# Recognition of a chorismate mutase by a helical minibinder

The target was a chorismate mutase from Methanomassiliicoccales, an enzyme that converts chorismate to prephenate in aromatic amino acid biosynthesis.

Target sequence: MDLETLREEIRKKDSMIIELIAERTALAEEIAKVKIETNEPLRDLEVEKKVITRYIDEGVSKGLSADTMKTVASALITEAVESESRLMNEDSGNLPAIGNADRQHLADDDK

Starting 85-residue binder: HLLNKEEQAAVLEYTGKDADAFISELRRLVEAGEITDDELIQRAKDFIDDYAEEHGFTPAEKQFFNFTINTPVFELYQLRLDLNQ

Computed backbone of the complex, before any changes:
């Protein structure tokens, strides 16, 4: 198999990886919506630690570097967190300026 | 229910000094090698829960506060992993 054929196979693998990342991020967004509805915390560092640990353990079992798997898992978590951040931002990109702002804020907390 | 932009800014202003102090102490412990992963994660959870309860946060305020605390704490967790190499 020549070099160009091998490069084409890598490009195919990259497309599959990108598609899986997009699917994983979409699932993370759906999970975030459920957490919002049920008042569960969106960020859960125990779960994030478990994800990183799993990527390291499974990656090392397949001959991959632990540091690389840590970096990959961290990047995927960051991508999911970015999606959660967008959900938390009530600034709708499809709404024009309304002319008045809802000023019912934390300041009514009377401390 | 989620906070709008102005409500988010109000939470950041209300909590900012306390959050900065908490994160600074955790960073010191991480850099000194004086805290484990489980301790770091548990302290962040306890801080969020206790602070939100003490200050009467609504679920939406606590959700945003949780996000703002755990973002830098996750960075400290990553730093701790790097220092243990």

The site was largely helical, mixing nonpolar target residues such as Leu45, Ile52 and Met88 with the basic Arg43, Lys49 and Lys70. The binder engaged it mainly through its third helix. All structures and binding effects here were computed, and none was tested experimentally.

Each variant was built from and compared with the template, the best design up to that point. Mutations were always in the binder, and target residues are identified as such.

## 1. Phe64→Leu and Tyr77→Phe

Together, Phe64→Leu and Tyr77→Phe in helix 3 were predicted to impair binding. Phe77 still rested against target Lys49 and Ile52, but the smaller Leu64 scarcely reached target Met88. The binder also shifted, and its Leu2 left target Ile36. Looser nonpolar packing may explain the decline.

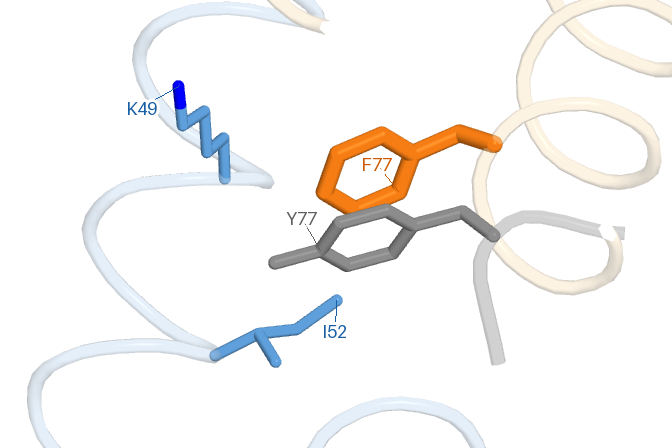
Tyr77→Phe beside target Lys49 and Ile52, with the old side chain gray, the new one orange and target residues blue. Only one of the repeated predictions is pictured each time, with dashes for its possible hydrogen bonds; the description keeps to bonds found in a majority of the models.

## 2. Asp37→Glu and Phe67→Met

With Asp37→Glu in helix 2 and Phe67→Met in helix 3, predicted binding was essentially unchanged, and the template stayed. Either acid only grazed target Lys49. Phe67 had covered target Arg43, Val81, Glu84, Ser85 and Met88, whereas methionine lay against target Leu42. The contacts did not explain why this loss was tolerated.

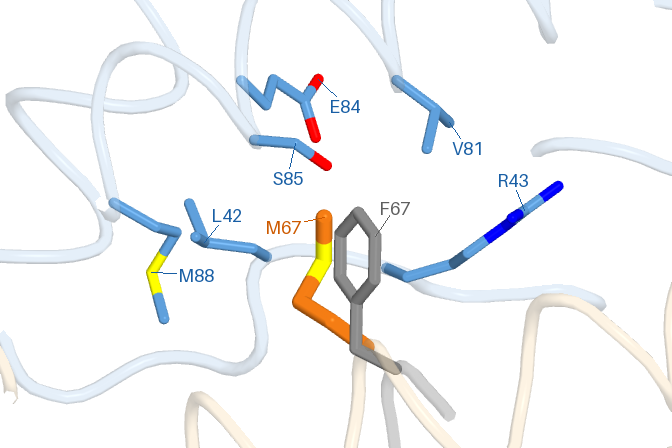
Phe67→Met among target Leu42, Arg43, Val81, Glu84, Ser85 and Met88.

## 3. Phe64→Thr and Asn70→Arg

The helix 3 pair Phe64→Thr and Asn70→Arg scored far below the template. Arg70 stayed against target Arg43 and Leu45, adding a hydrogen bond to the former's backbone, while Thr64 nearly lost target Met88. Either the missing ring or a positive charge beside target Arg43 could have been responsible.

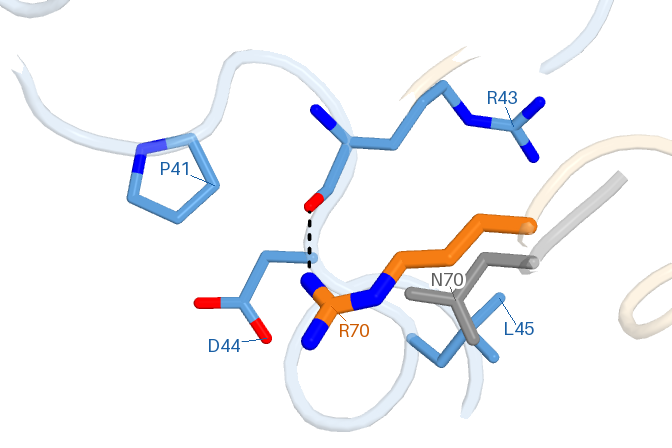
Asn70→Arg with target Pro41, Arg43, Asp44 and Leu45.

## 4. Leu3→Phe, Asn70→Ser and Phe74→Ile

Combining Leu3→Phe, Asn70→Ser and Phe74→Ile reduced predicted binding. Phe3, in the N-terminal loop, found no lasting partner, and Ser70 kept asparagine's neighbors. As the binder shifted, Ile74 in helix 3 retained target Leu45 and Ile52 but exchanged target Ile77 for Glu48, plausibly a poorer match for a hydrocarbon side chain.

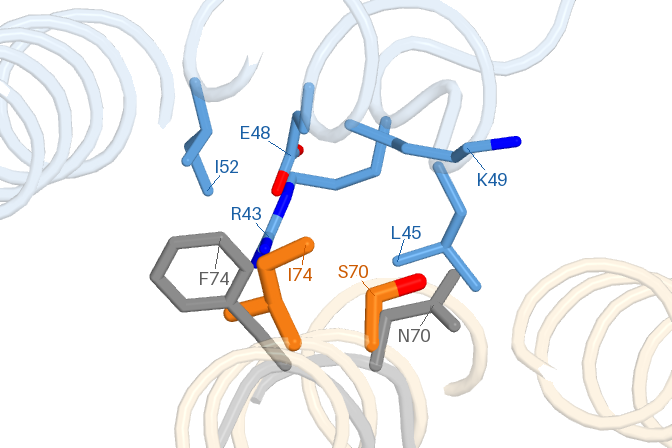
Phe74→Ile and Asn70→Ser near target Arg43, Leu45, Glu48 and Ile52, with the old binder superimposed on the new pose.

## 5. Asn4→Gln and Glu6→Asp

The variant carrying Asn4→Gln and Glu6→Asp ranked about level with the template and was not kept. Gln4 reached from the N-terminal loop to target Leu95, while the shorter Asp6 in helix 1 lost the salt bridge to target Arg103. The effects may have cancelled, or both may have been small.

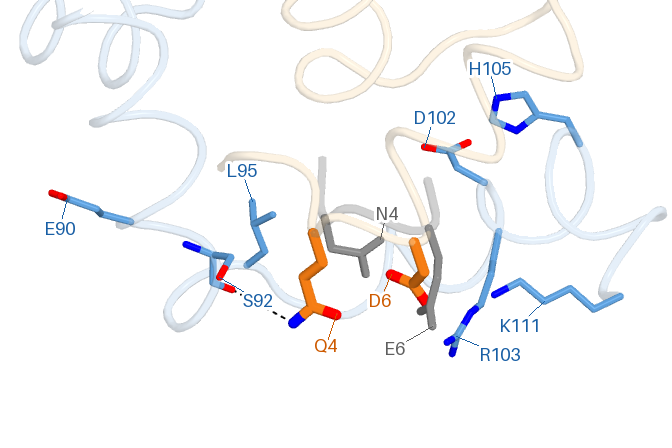
Asn4→Gln and Glu6→Asp near target Ser92, Leu95, Asp102 and Arg103.

## 6. Leu2→Phe, Asp38→Glu and Gln63→Asn

Leu2→Phe, Asp38→Glu and Gln63→Asn were expected to hurt binding severely as a group. Glu38 in helix 2 preserved the salt bridge to target Lys49, while the loop residue Phe2 kept target Ile36 but lost Met88. In helix 3, Asn63 gave up hydrogen bonds to the target backbone at Glu40 and Leu42, probably for lack of reach.

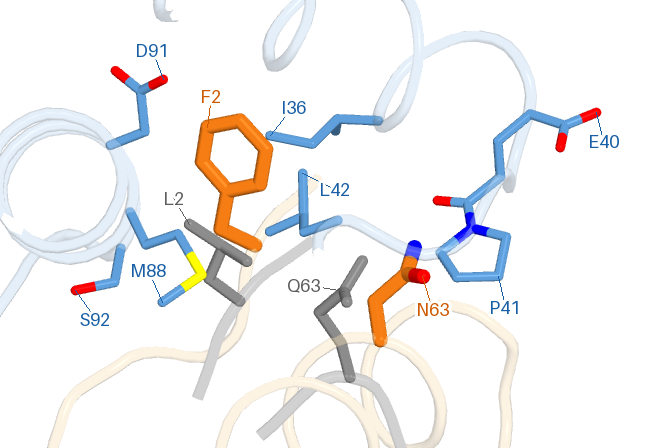
Leu2→Phe and Gln63→Asn with target Ile36, Glu40, Leu42 and Met88.

## 7. Leu2→Tyr

On its own, Leu2→Tyr ranked worse than the template. Tyrosine maintained leucine's contacts with target Ile36 and Met88 and extended to target Asp91 and Ser92. Broader contact thus brought no benefit, perhaps because a compact aliphatic group suited this spot better than a bulky ring.

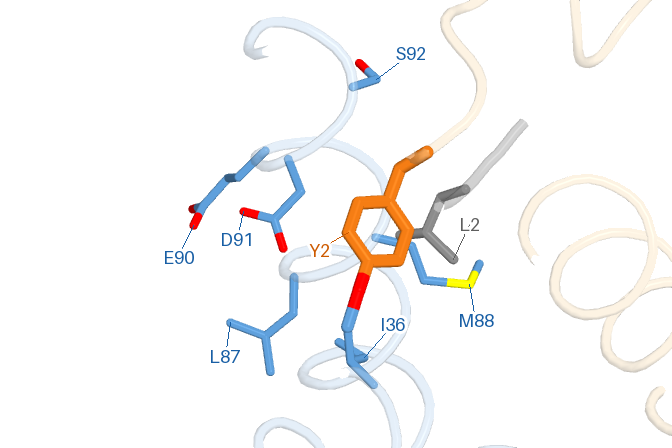
Leu2→Tyr beside target Ile36, Met88, Asp91 and Ser92.

## 8. Gln78→Leu

Gln78→Leu, in helix 3, was predicted to improve binding, and this variant became the template. Nonpolar contact with target Ser74 replaced a hydrogen bond to the same residue. An amide must shed water to enter an interface, and the original bond may not have repaid that cost.

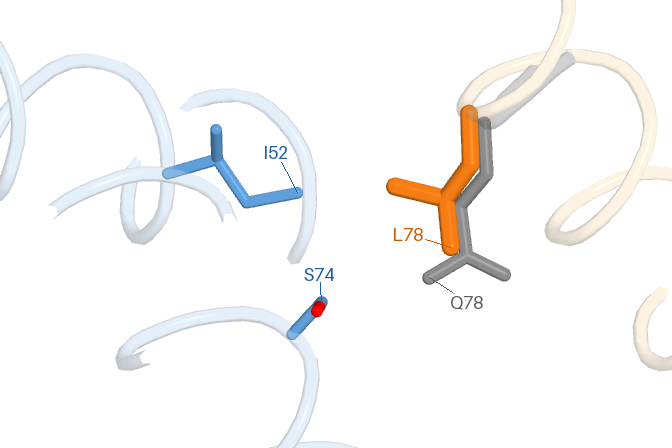
Gln78→Leu with target Ile52 and Ser74.

## 9. Pro59→Leu, Phe67→Trp and Asn70→Val

Predicted binding was reduced by Pro59→Leu, Phe67→Trp and Asn70→Val in helix 3. Leu59 made fuller contact with target Asn39, and Val70 kept the existing partners. Trp67, however, lost target Leu42, Glu84 and Ser85, and binder Gln63 lost its bond to the target Leu42 backbone. The larger ring may have fitted poorly, although it was not tested alone.

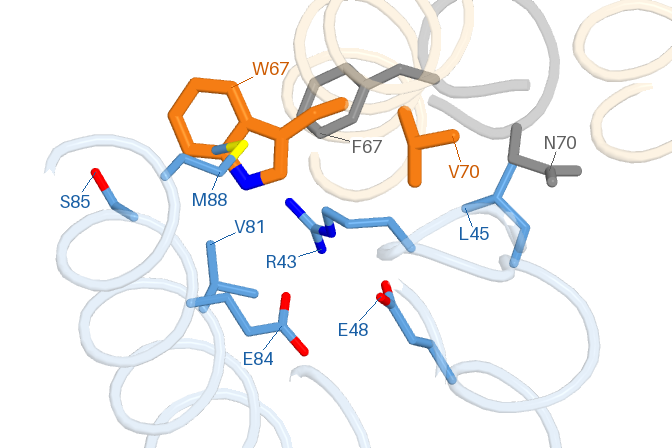
Phe67→Trp and Asn70→Val among target Arg43, Leu45, Val81, Glu84, Ser85 and Met88.

## 10. Glu6→Ala, Asn70→Ala and Arg80→Leu

The combination of Glu6→Ala, Asn70→Ala and Arg80→Leu scored above the template and replaced it. Ala70 sat against target Arg43 and Leu45, as asparagine had. Position 6, by now disengaged, and position 80 in helix 3 had no persistent target contact before or after mutation. The contacts left the gain unexplained.

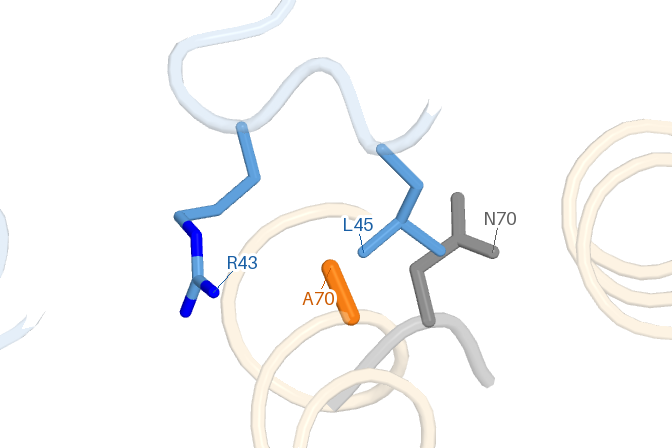
Asn70→Ala beside target Arg43 and Leu45.

## 11. His1→Trp, Phe74→Val and Leu78→His

After His1→Trp, Phe74→Val and Leu78→His, predicted binding fell sharply. The binder shifted, and its terminal Trp1 left target Leu95 for Ile36, Leu42 and Met88, forming new hydrogen bonds nearby. His78 hydrogen-bonded to target Ser74, but Val74 lost target Glu48, Ile52, Ser74 and Ile77. The added bonds apparently could not compensate for thinner packing along helix 3.

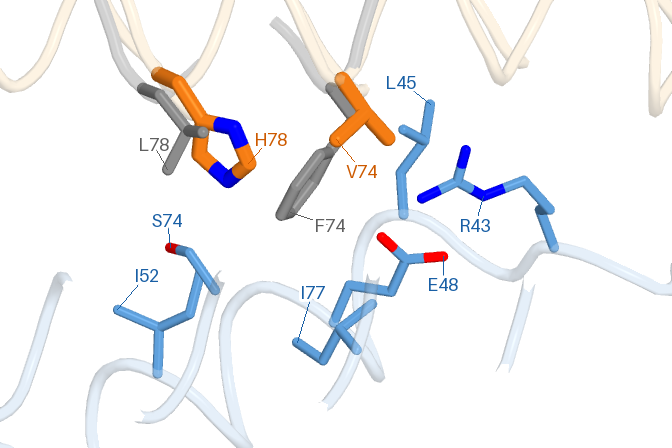
Phe74→Val and Leu78→His with target Leu45, Ile52, Ser74 and Ile77.

## 12. Leu2→Arg, Tyr77→Gln and Leu81→Ile

A variant with Leu2→Arg, Tyr77→Gln and Leu81→Ile ranked far worse. Arg2 formed a salt bridge with target Glu90 but abandoned Met88. Gln77 left target Lys49 and Ile52 to bond with the target Leu45 backbone, while Ile81 in helix 3 picked up target Ile52. Binder Phe57 and Glu61 also lost target Leu106. Trading nonpolar for polar contact was a plausible cause.

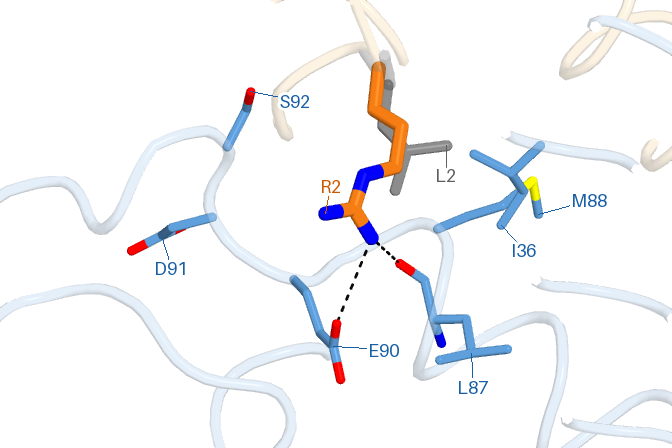
Leu2→Arg near target Ile36, Leu87, Met88 and Glu90, with the old binder overlaid on the new pose.

## 13. Asp37→Ile, Glu61→Gln and Gln63→Leu

Asp37→Ile, Glu61→Gln and Gln63→Leu were jointly predicted to impair binding. Ile37 touched target Lys49 without the salt bridge that aspartate made in this template, and Gln61 in helix 3 released target His105 and Leu106. Leu63 traded hydrogen bonds to the target backbone for contact with target Ile36 and Met88. Lost polar pairings may have mattered, though the whole binder also moved.

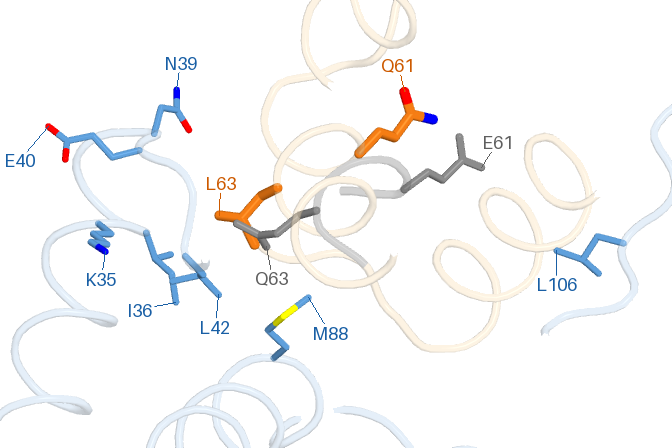
Gln63→Leu and Glu61→Gln with target Lys35, Ile36, Glu40, Leu42, Met88 and Leu106.

## 14. Gln63→Met and Asp82→Glu

Gln63→Met with Asp82→Glu scored about the same as the template, which was retained. Met63 replaced bonds to the target backbone at Lys35 and Glu40 with packing against target Ile36 and Asn39. Late in helix 3, Glu82 lost a salt bridge to target Lys70 but escaped the like charge of target Asp67. Each exchange may have been roughly even.

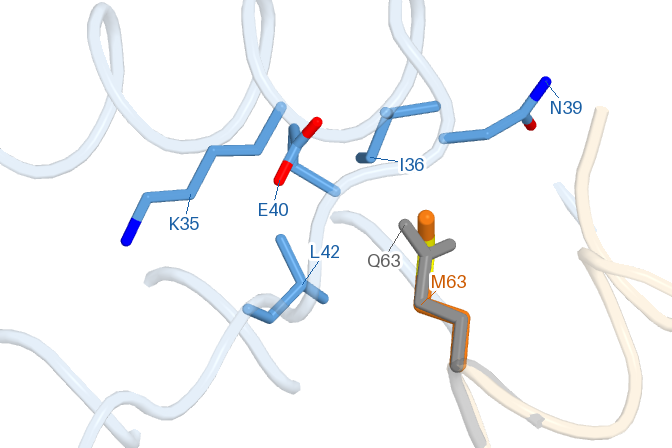
Gln63→Met among target Lys35, Ile36, Asn39, Glu40 and Leu42.

## 15. Ala70→Asn

The reversion Ala70→Asn left predicted binding about unchanged, and alanine stayed. Both side chains lay against target Arg43 and Leu45. This suggested that the gain in variant 10 owed more to positions 6 or 80, or to the combination, than to Ala70 alone.

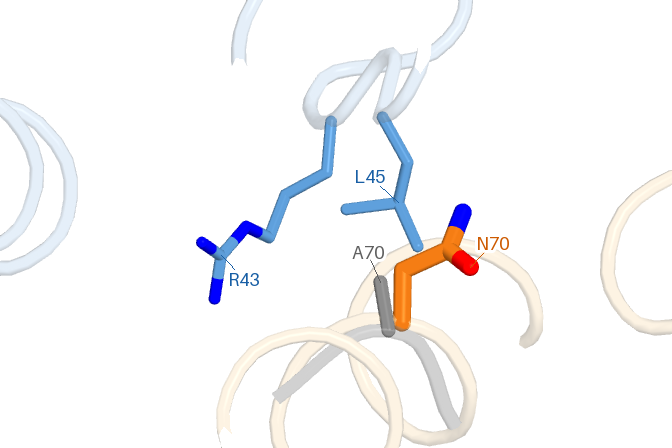
Ala70→Asn beside target Arg43 and Leu45.

## 16. Glu7→Gln and Thr71→Gln

The pair Glu7→Gln and Thr71→Gln was expected to help binding and entered the template. In helix 1, Glu7 had only brushed target Ile98, whereas Gln7 lay against target Arg103. Gln71 in helix 3 preserved the hydrogen bond to target Arg43, and binder Gln63 regained its bond to the target Leu42 backbone. Removing a charge that initially lay near target Asp102 may have contributed, but neither mutation was isolated.

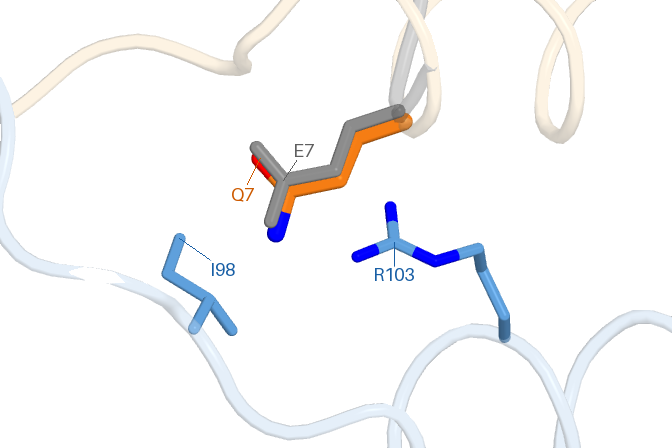
Glu7→Gln with target Ile98 and Arg103.

## 17. Tyr14→Phe and Asp38→Glu

With Tyr14→Phe and Asp38→Glu, the design ranked alongside the template and was not adopted. Phe14 in helix 1 still met target Leu106, and Glu38 still paired with target Lys49, although the binder shifted and its Gln7 left target Arg103. Neither the hydroxyl nor the acid's length appeared important.

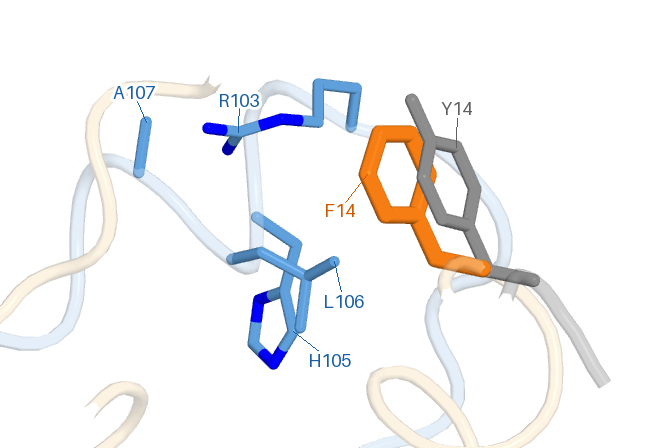
Tyr14→Phe near target Arg103, His105, Leu106 and Ala107.

## The final design and what the target favored

Variant 16 was the best overall and ranked far above the starting design. It carried Glu6→Ala, Glu7→Gln, Asn70→Ala, Thr71→Gln, Gln78→Leu and Arg80→Leu, and its interface was predicted with confidence.

Final sequence: HLLNKAQQAAVLEYTGKDADAFISELRRLVEAGEITDDELIQRAKDFIDDYAEEHGFTPAEKQFFNFTIAQPVFELYLLLLDLNQ

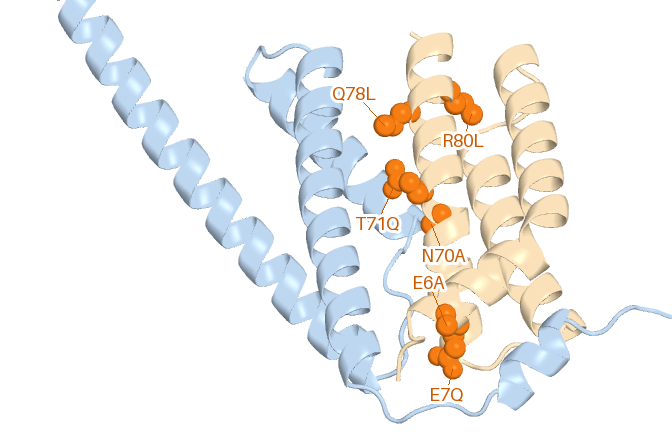
The final complex, with the target pale blue, the binder pale orange and side chains that differ from the start as orange spheres.

The predictions favored a largely nonpolar face on binder helix 3: Phe64 against target Met88, Phe74 and Tyr77 around target Ile52, and Leu78 against target Ser74. Binder Leu2 added compact packing at target Ile36 and Met88. Of these preferences, only the two leucines were supported by single mutations. Binder Phe67 made broad contact, though methionine seemed tolerable, and position 70 accepted alanine or asparagine.

Around this face, the favored binder offered acids at positions 37 and 38 to target Lys49, a hydrogen-bonding residue at 71 to target Arg43, and a neutral amide at 7. Position 63 accommodated the long, flexible glutamine or methionine. Changes to avoid, judged mostly in combination, were smaller side chains at 64, 74 and 77, bulky or charged ones at 2, tryptophan at 67 and arginine at 70. Extra hydrogen bonds did not rescue predicted binding in variants that gave up aromatic packing at 64, 74 or 77.